# Mutating a minibinder against ribosomal protein S6

Target, 30S ribosomal protein S6 from Kallipyga: MNQYEMVVILRADVEEEDRKKVLNRLIDAIDETGKVLDLDEWGNRKLAYPIDFKKDGYYVVLTYEAEPETVQEVERRARILDNILRYLTVKKEA

Starting binder, 64 residues: NNISEERKKEVRELAKEKAKEYKGEPIRYAIAAVMLYVLDYFEDLPNYKEQVYKIVEKVVKELQ

Modelled complex:
Amino acid sequence: MNQYEMVVILRADVEEEDRKKVLNRLIDAIDETGKVLDLDEWGNRKLAYPIDFKKDGYYVVLTYEAEPETVQEVERRARILDNILRYLTVKKEA
Amino acid sequence: NNISEERKKEVRELAKEKAKEYKGEPIRYAIAAVMLYVLDYFEDLPNYKEQVYKIVEKVVKELQ
Repeated sequence: MNQYEMVVILRADVEEEDRKKVLNRLIDAIDETGKVLDLDEWGNRKLAYPIDFKKDGYYVVLTYEAEPETVQEVERRARILDNILRYLTVKKEA
Repeated sequence: NNISEERKKEVRELAKEKAKEYKGEPIRYAIAAVMLYVLDYFEDLPNYKEQVYKIVEKVVKELQ
């Protein structure tokens, strides 16, 4: 398994309960064969450029261990979840 | 195989310019914001995400 850091930017206008549901969709995929190491909520911050006419997003950093196939599934889910504006996954060097 | 040397220079220059907007911000946030901006600027860069990340990280750290 490799270690990954995933920046997830959610819509800033989403309630906390709905943010938890979105994050749980990603965590569920990880937990099938991997392990969540950390969930670090940075909160609302400005976007580098507007997305869907929004200038802010809710930043969360998810650190996890997984096989590459699991990373692909996590990113597939992130791509289709309406409340996720952007995401970035970077492999951590061991 | 790898991102071209010419594209690496373009990434460095773009990252330096964008990173100026994040001076004084938390370094991890600055890296993330600059990284996402850079990846969207050139259509081929997502194929070299890890190499681009190393360049952006270095640039942001040097400007701090």

The site is mostly a β-sheet face. The target offers nonpolar side chains at Val7, Ile9, Trp42, Tyr59, Leu88 and Val90, charges at Glu5, Asp40 and Arg86, and a loop containing Ala48 and Tyr49. The binder lays helix 2 across the sheet, with helix 1 by the loop and helix 3 by the target's Leu88 to Lys91.

All structures and effects on binding here are computed predictions, and none is measured. Each candidate is built on the working design, the best so far, and compared with it.

## Candidate 1: Y22Q and Y53W

Binder Tyr22, in helix 1, grazes target Leu47 and Ala48, while binder Tyr53, in helix 3, rests on target Val90. Versus the working design, the pair is predicted to bind far worse.

Trp53 still reaches target Val90, but Gln22 finds no lasting partner, and binder Lys18 loses hold of target Ala48. Removing the ring beside the loop may loosen helix 1, though the bulkier tryptophan could also be responsible.

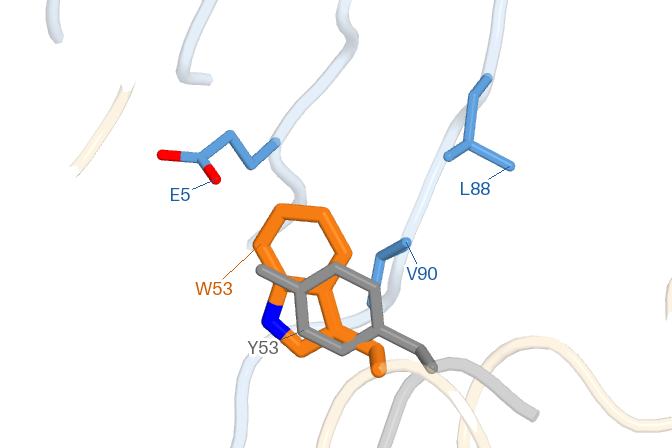
Y53W near target Glu5, Leu88 and Val90, with the old side chain gray, the new one orange and target residues blue. Dashes in these pictures mark polar contacts in a single prediction; the discussion ignores those that don't recur across predictions.

## Candidate 2: K18W and Y53L

Binder Lys18, in helix 1, lies against target Ala48 and hydrogen bonds to its backbone; binder Tyr53 covers target Val90. Following these mutations, the modelled complex is much less stable.

Trp18 and Leu53 keep the nonpolar contacts, but the hydrogen bond from position 18 disappears, and binder Glu50 leaves target Val90 and Lys91. Binder Tyr22 now bonds to target Ala48, apparently without making up the loss.

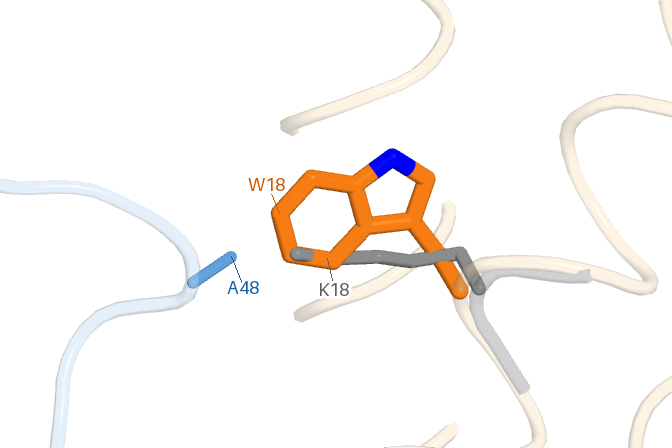
K18W beside target Ala48.

## Candidate 3: D40E and K49G

Binder Asp40, in helix 2, forms a salt bridge with target Arg86 and hydrogen bonds to target Tyr49. Binder Lys49, in helix 3, lies along target Leu88 and Thr89, bonding to the latter's backbone. With both changed, the predicted hold on the target is looser.

Glu40 preserves the aspartate's interactions, whereas Gly49 holds nothing and binder Glu50 also slips from its partners. The glycine is the likelier cause, since it removes a side chain and tends to weaken helices.

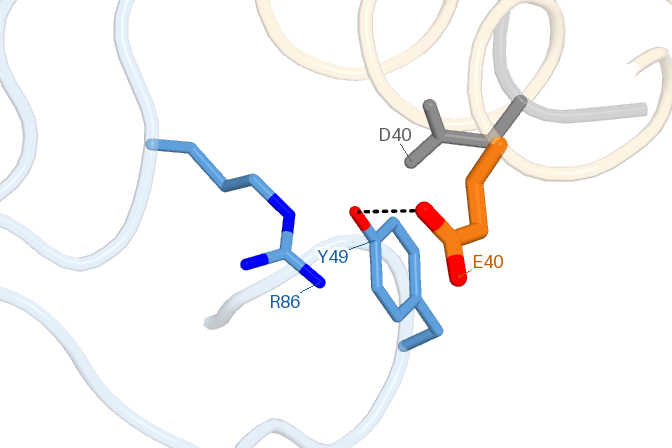
D40E with target Tyr49 and Arg86.

## Candidate 4: A32L and A33V

In helix 2, binder Ala32 sits on target Val7 and binder Ala33 just brushes target Ala48. Enlarging both likely makes a poorer binder than the working design.

Leu32 adds contact with target Trp42 and Val33 settles against target Ala48, but binder Lys49 leaves target Leu88. Larger side chains may prop the helix away from a sheet it already fits closely.

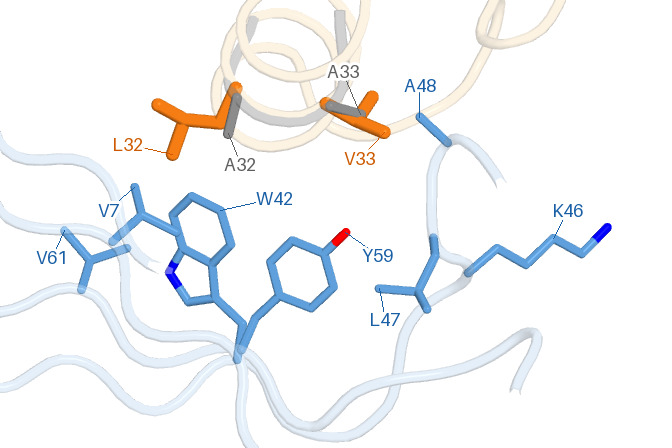
A32L and A33V among target Val7, Trp42, Ala48 and Tyr59.

## Candidate 5: Y29L and K54F

Binder Tyr29, in helix 2, nestles among target Trp42, Arg45 and Tyr59 and hydrogen bonds to the backbone of target Lys46. Binder Lys54, in helix 3, hardly reaches target Glu93. Predicted binding moves sharply downward with this pair.

Leu29 keeps target Trp42 and Arg45 but loses Tyr59 and the hydrogen bond, while Phe54 makes no stable contact. Leucine probably lacks the reach and hydroxyl that suit this pocket.

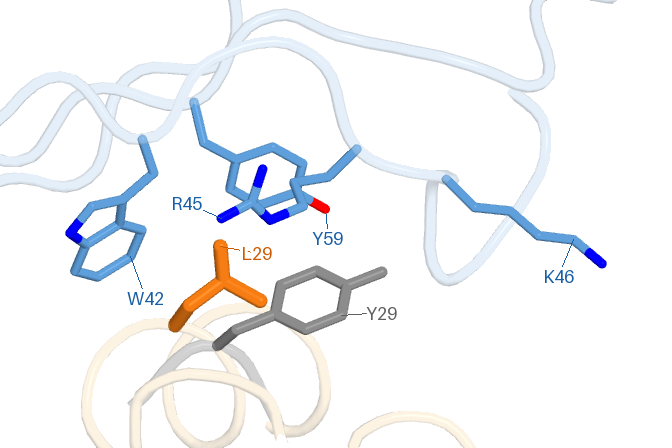
Y29L with target Trp42, Arg45, Lys46 and Tyr59.

## Candidate 6: L36Y and K54Y

Binder Leu36, in helix 2, leans on target Leu88, and binder Lys54 skims target Glu93. The tyrosines together likely disfavor complex formation.

Tyr36 spreads over target Val7, Ile9 and Arg86 through Leu88, bonding to the backbones of Val7 and Leu88. Tyr54 engages nothing steadily, and helix 3 loses some packing against target Leu88 and Val90. The ring at 36 may crowd the interface, so added contacts need not mean a better fit.

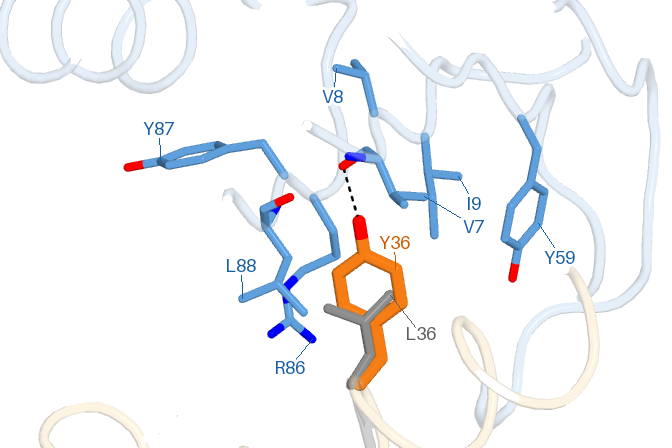
L36Y among target Val7, Ile9, Arg86, Tyr87 and Leu88.

## Candidate 7: Y22R and A32H

Binder Tyr22 lightly touches target Leu47 and Ala48, and binder Ala32 faces target Val7. Versus the working design, this candidate is expected to bind far worse.

No reliable bound arrangement emerges, so there are no new contacts to interpret. A bulky, polar histidine may fit badly over the valine, and arginine may be repelled by target Arg45 and Lys46.

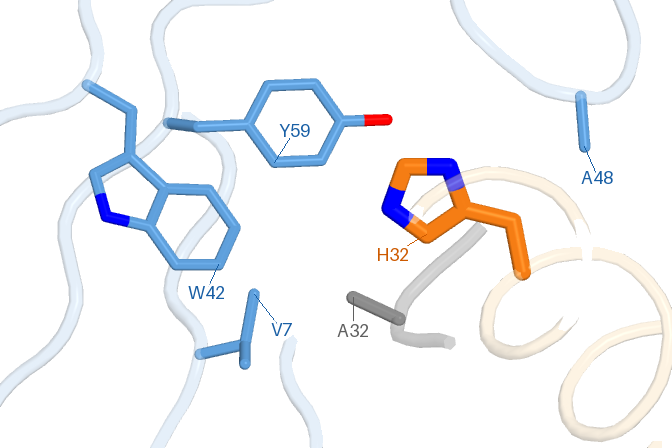
A32H laid onto the earlier design's pose, near target Val7, Trp42, Ala48 and Tyr59.

## Candidate 8: E6K and L36I

Binder Glu6, in helix 1, has no regular target partner, and binder Leu36 contacts target Leu88. Following these mutations, the complex is predicted to be more stable, and both are carried forward.

Ile36 lies against target Arg86, binder Tyr37 gains contact with target Tyr49, and Lys6 stays off the interface. The branched isoleucine may seat helix 2 better, although a contribution from the charge reversal cannot be excluded.

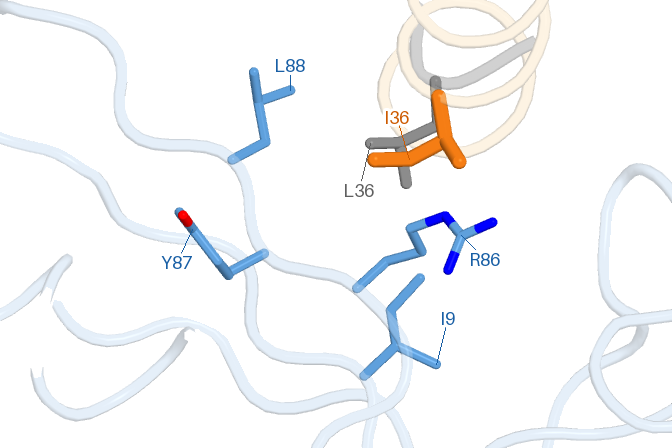
L36I with target Ile9, Arg86, Tyr87 and Leu88.

## Candidate 9: Y29I and A33K

Binder Tyr29 fills its pocket and bonds to the backbone of target Lys46, while binder Ala33 grazes target Ala48 and Tyr59. After the change, the computed hold on the target is much looser.

Ile29 retains the pocket's nonpolar contacts, and Lys33 takes over the bond to target Lys46. However, binder Lys18 loses its bond to target Ala48. Dividing the tyrosine's job between two residues seems a poor substitute, perhaps because lysine is cramped here.

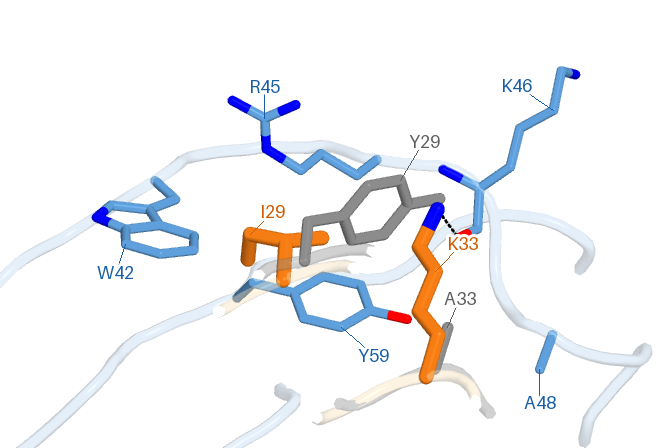
Y29I and A33K among target Trp42, Arg45, Lys46, Ala48 and Tyr59.

## Candidate 10: R28M and Y29W

Binder Arg28, in helix 2, forms salt bridges with target Glu5 and Asp40 and rests on target Trp42, which also borders binder Tyr29. Replacing both likely gives a far poorer binder.

The prediction cannot place this candidate dependably. Methionine cannot pair with the acids, and tryptophan may be too wide for the tyrosine's pocket; either could undo the docking.

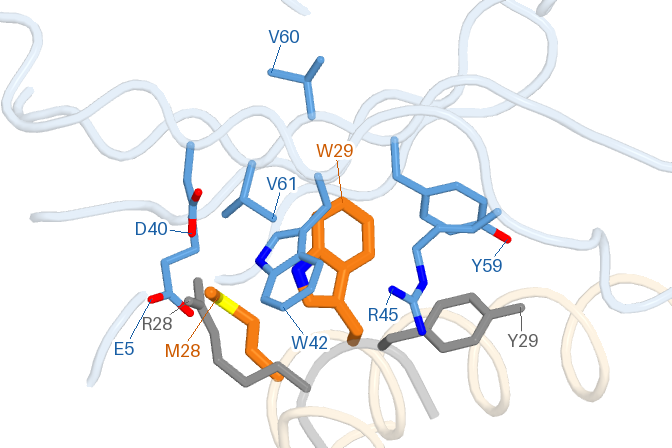
R28M and Y29W near target Glu5, Asp40, Trp42, Arg45 and Tyr59.

## Candidate 11: Y22F and Y37G

Binder Tyr22 only skims target Lys46 through Ala48, while binder Tyr37, in helix 2, presses on target Ala48 and Tyr49. The predicted direction for binding is upward, and both mutations join the working design.

Phe22 sits against target Lys46 and Ala48, and Gly37 scarcely touches the loop. Binder Lys18 gains target Tyr49, binder Glu21 makes a backbone hydrogen bond with target Lys46, and binder Ile36 reaches target Ile9, though binder Asp40 releases target Tyr49. Removing the hydroxyl and the second ring may let helix 1 settle closer.

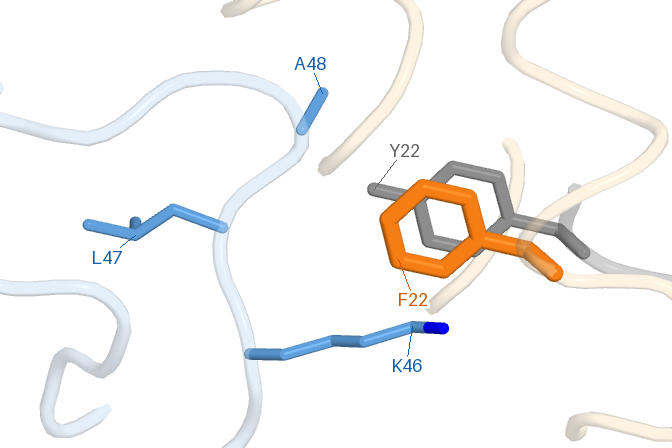
Y22F against target Lys46, Leu47 and Ala48.

## Candidate 12: D44E and N47P

Binder Asp44 and Asn47 lie in the loop between helices 2 and 3, neither in sustained contact with the target. The pair likely favors complex formation, and both mutations are kept.

The new residues also stay clear of the target, so contacts do not explain the gain. Proline may stiffen the loop and help position helix 3.

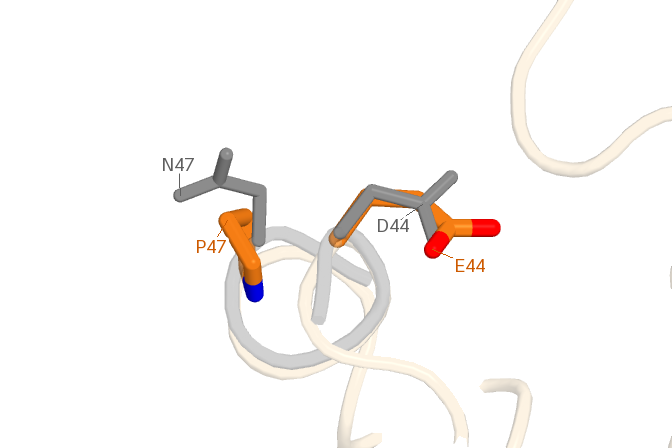
D44E and N47P, with no target residue close enough to draw.

## Candidate 13: L14A and K23R

Binder Leu14, in helix 1, brushes target Tyr49, and binder Lys23, in the following loop, has no steady partner. Versus the working design, the candidate is predicted to bind much worse.

Neither new residue engages the target, and the contacts explain little. Leucine may support the binder's own helix packing in a way alanine cannot.

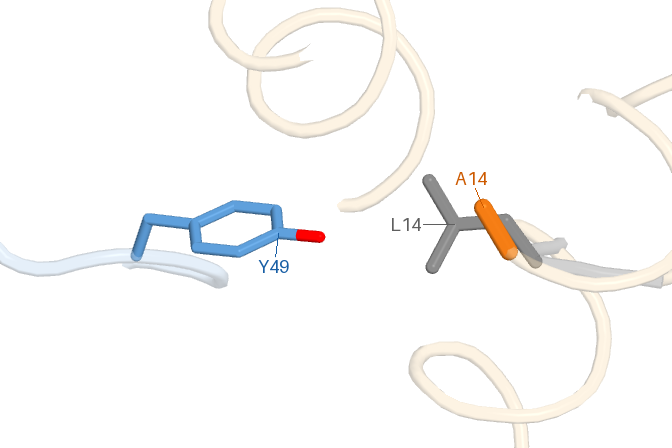
L14A near target Tyr49.

## Candidate 14: L14F and E50K

Binder Leu14 lies at the edge of target Tyr49, and binder Glu50, in helix 3, now only grazes target Thr89 through Lys91. Following these mutations, the modelled complex is less stable.

Phe14 remains marginal and Lys50 makes no lasting contact. Binder Lys18 loses target Tyr49, and binder Lys49 loses a salt bridge that the working design makes with target Glu75. The ring may disturb helix 1, or target Lys91 may repel the new lysine.

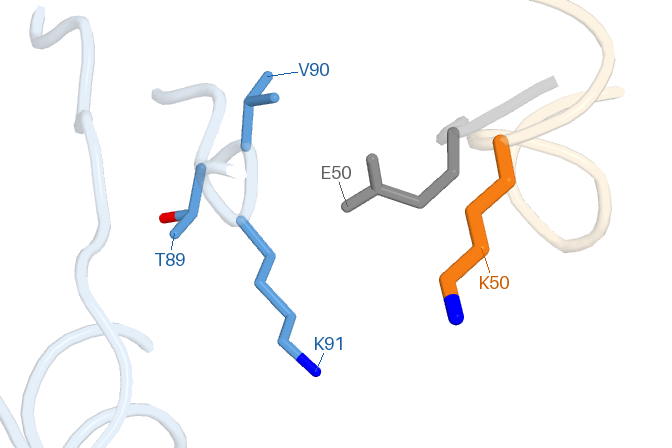
E50K near target Thr89, Val90 and Lys91.

## Candidate 15: R28S and Y29A

Binder Arg28 pairs with target Glu5 and Asp40, and binder Tyr29 occupies the pocket by target Trp42. With both shortened, the expected hold on the target is far looser.

The binder shifts. Ser28 and the backbone of Ala29 hydrogen bond to target Glu5, while binder Lys18 gives up target Ala48 and Tyr49. The large side chains probably set the register of the whole interface.

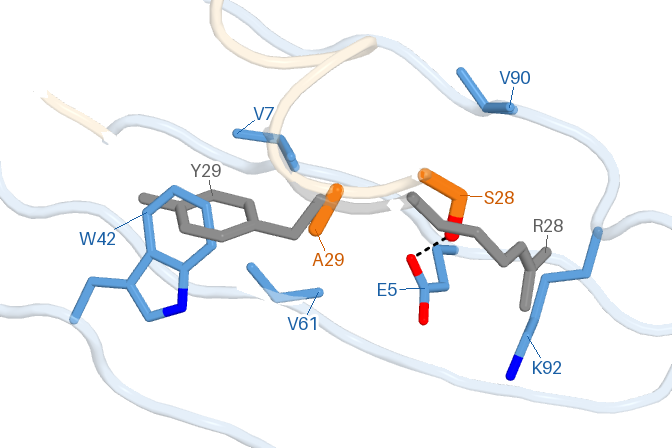
R28S and Y29A near target Glu5, Val7, Trp42 and Val61, with the old binder laid onto the new pose.

## Candidate 16: Y41D and Y53V

Binder Tyr41, in helix 2, lies against target Tyr49, and binder Tyr53 against target Val90. This pair likely makes a much poorer binder than the working design.

Val53 still meets target Val90, but Asp41 has no steady partner. Binder Lys18 and Lys49 lose their bonds to target Ala48 and Glu75, respectively. Stripping aromatic cover from both flanks may let the binder rock.

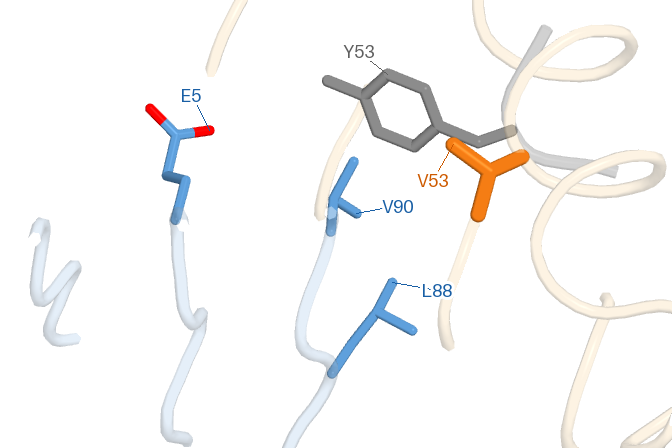
Y53V with target Glu5, Leu88 and Val90.

## Candidate 17: R28S and I36L

Binder Arg28 bridges target Glu5 and Asp40, and binder Ile36 now spans target Ile9, Arg86 and Leu88. Computed binding moves downward with these mutations.

Ser28 touches target Trp42 without any salt bridge, and Leu36 keeps only target Ile9. Both losses plausibly matter. The drop is milder than when R28S accompanies Y29A, which hints at the value of binder Tyr29.

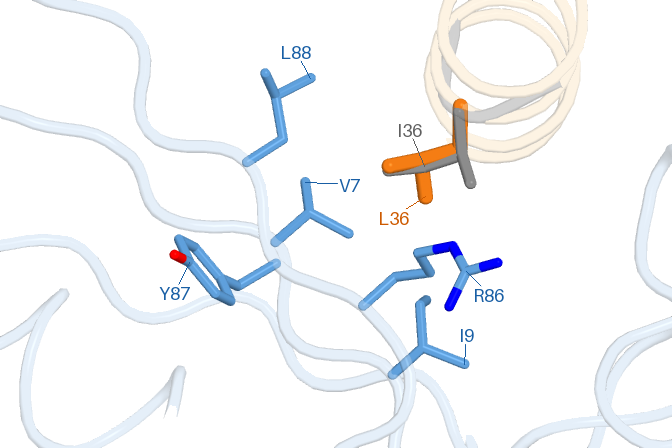
I36L among target Val7, Ile9, Arg86 and Leu88.

## Candidate 18: L14A and E50N

Binder Leu14 is in slight contact with target Tyr49, as is binder Glu50 with target Thr89 through Lys91. Together the mutations likely disfavor complex formation strongly.

Neither replacement holds the target, and such small contact changes hardly account for the result. Both candidates containing L14A fall steeply, which suggests a structural role for the leucine without isolating it.

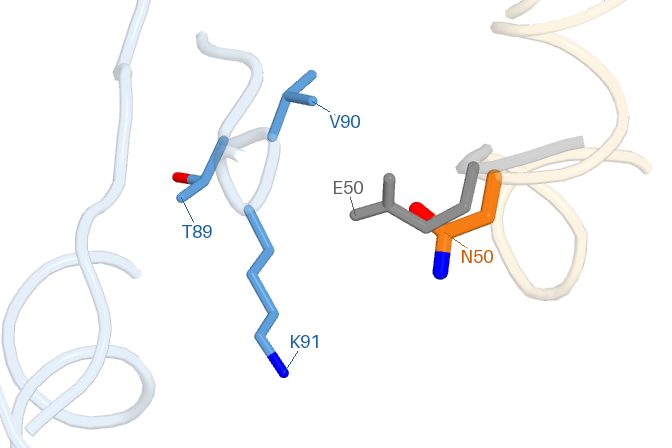
E50N near target Thr89, Val90 and Lys91.

## The final design

The best design overall is candidate 12, carrying E6K, Y22F, L36I, Y37G, D44E and N47P. It is predicted to bind far better than the start, with a confidently modelled interface.

Final sequence: NNISEKRKKEVRELAKEKAKEFKGEPIRYAIAAVMIGVLDYFEELPPYKEQVYKIVEKVVKELQ

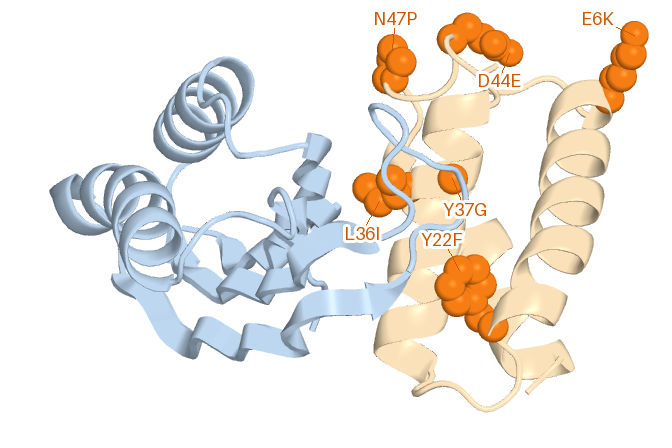
The whole final complex, with the target pale blue, the binder pale orange and side chains that differ from the start as orange spheres.

## What this target wants from a binder

Because mutations come in pairs, preferences at single positions remain inferences. The predictions favor a helix 2 anchored by binder Arg28, against target Glu5 and Asp40, and binder Tyr29, whose ring fits among target Trp42, Arg45 and Tyr59 while it bonds to the Lys46 backbone. Further along, they favor small binder residues at 32 and 33, Met35 and Ile36 over the patch around target Leu88, and an acid at 40 for target Arg86.

Around the target's loop, the favored binder residues are Lys18 for backbone hydrogen bonding, Phe22 paired with Gly37, and Tyr41 against target Tyr49. On the other flank, binder Lys49 links to target Glu75 and Thr89, and binder Tyr53 covers target Val90. Binder Leu14 and the loop with Glu44 and Pro47 appear to help indirectly.

The predictions argue against replacing binder Arg28 or Tyr29, adding bulk at 32, 33 or 36, putting glutamine or arginine at 22, trimming Leu14 or Lys49, and exchanging the tyrosines at 41 and 53.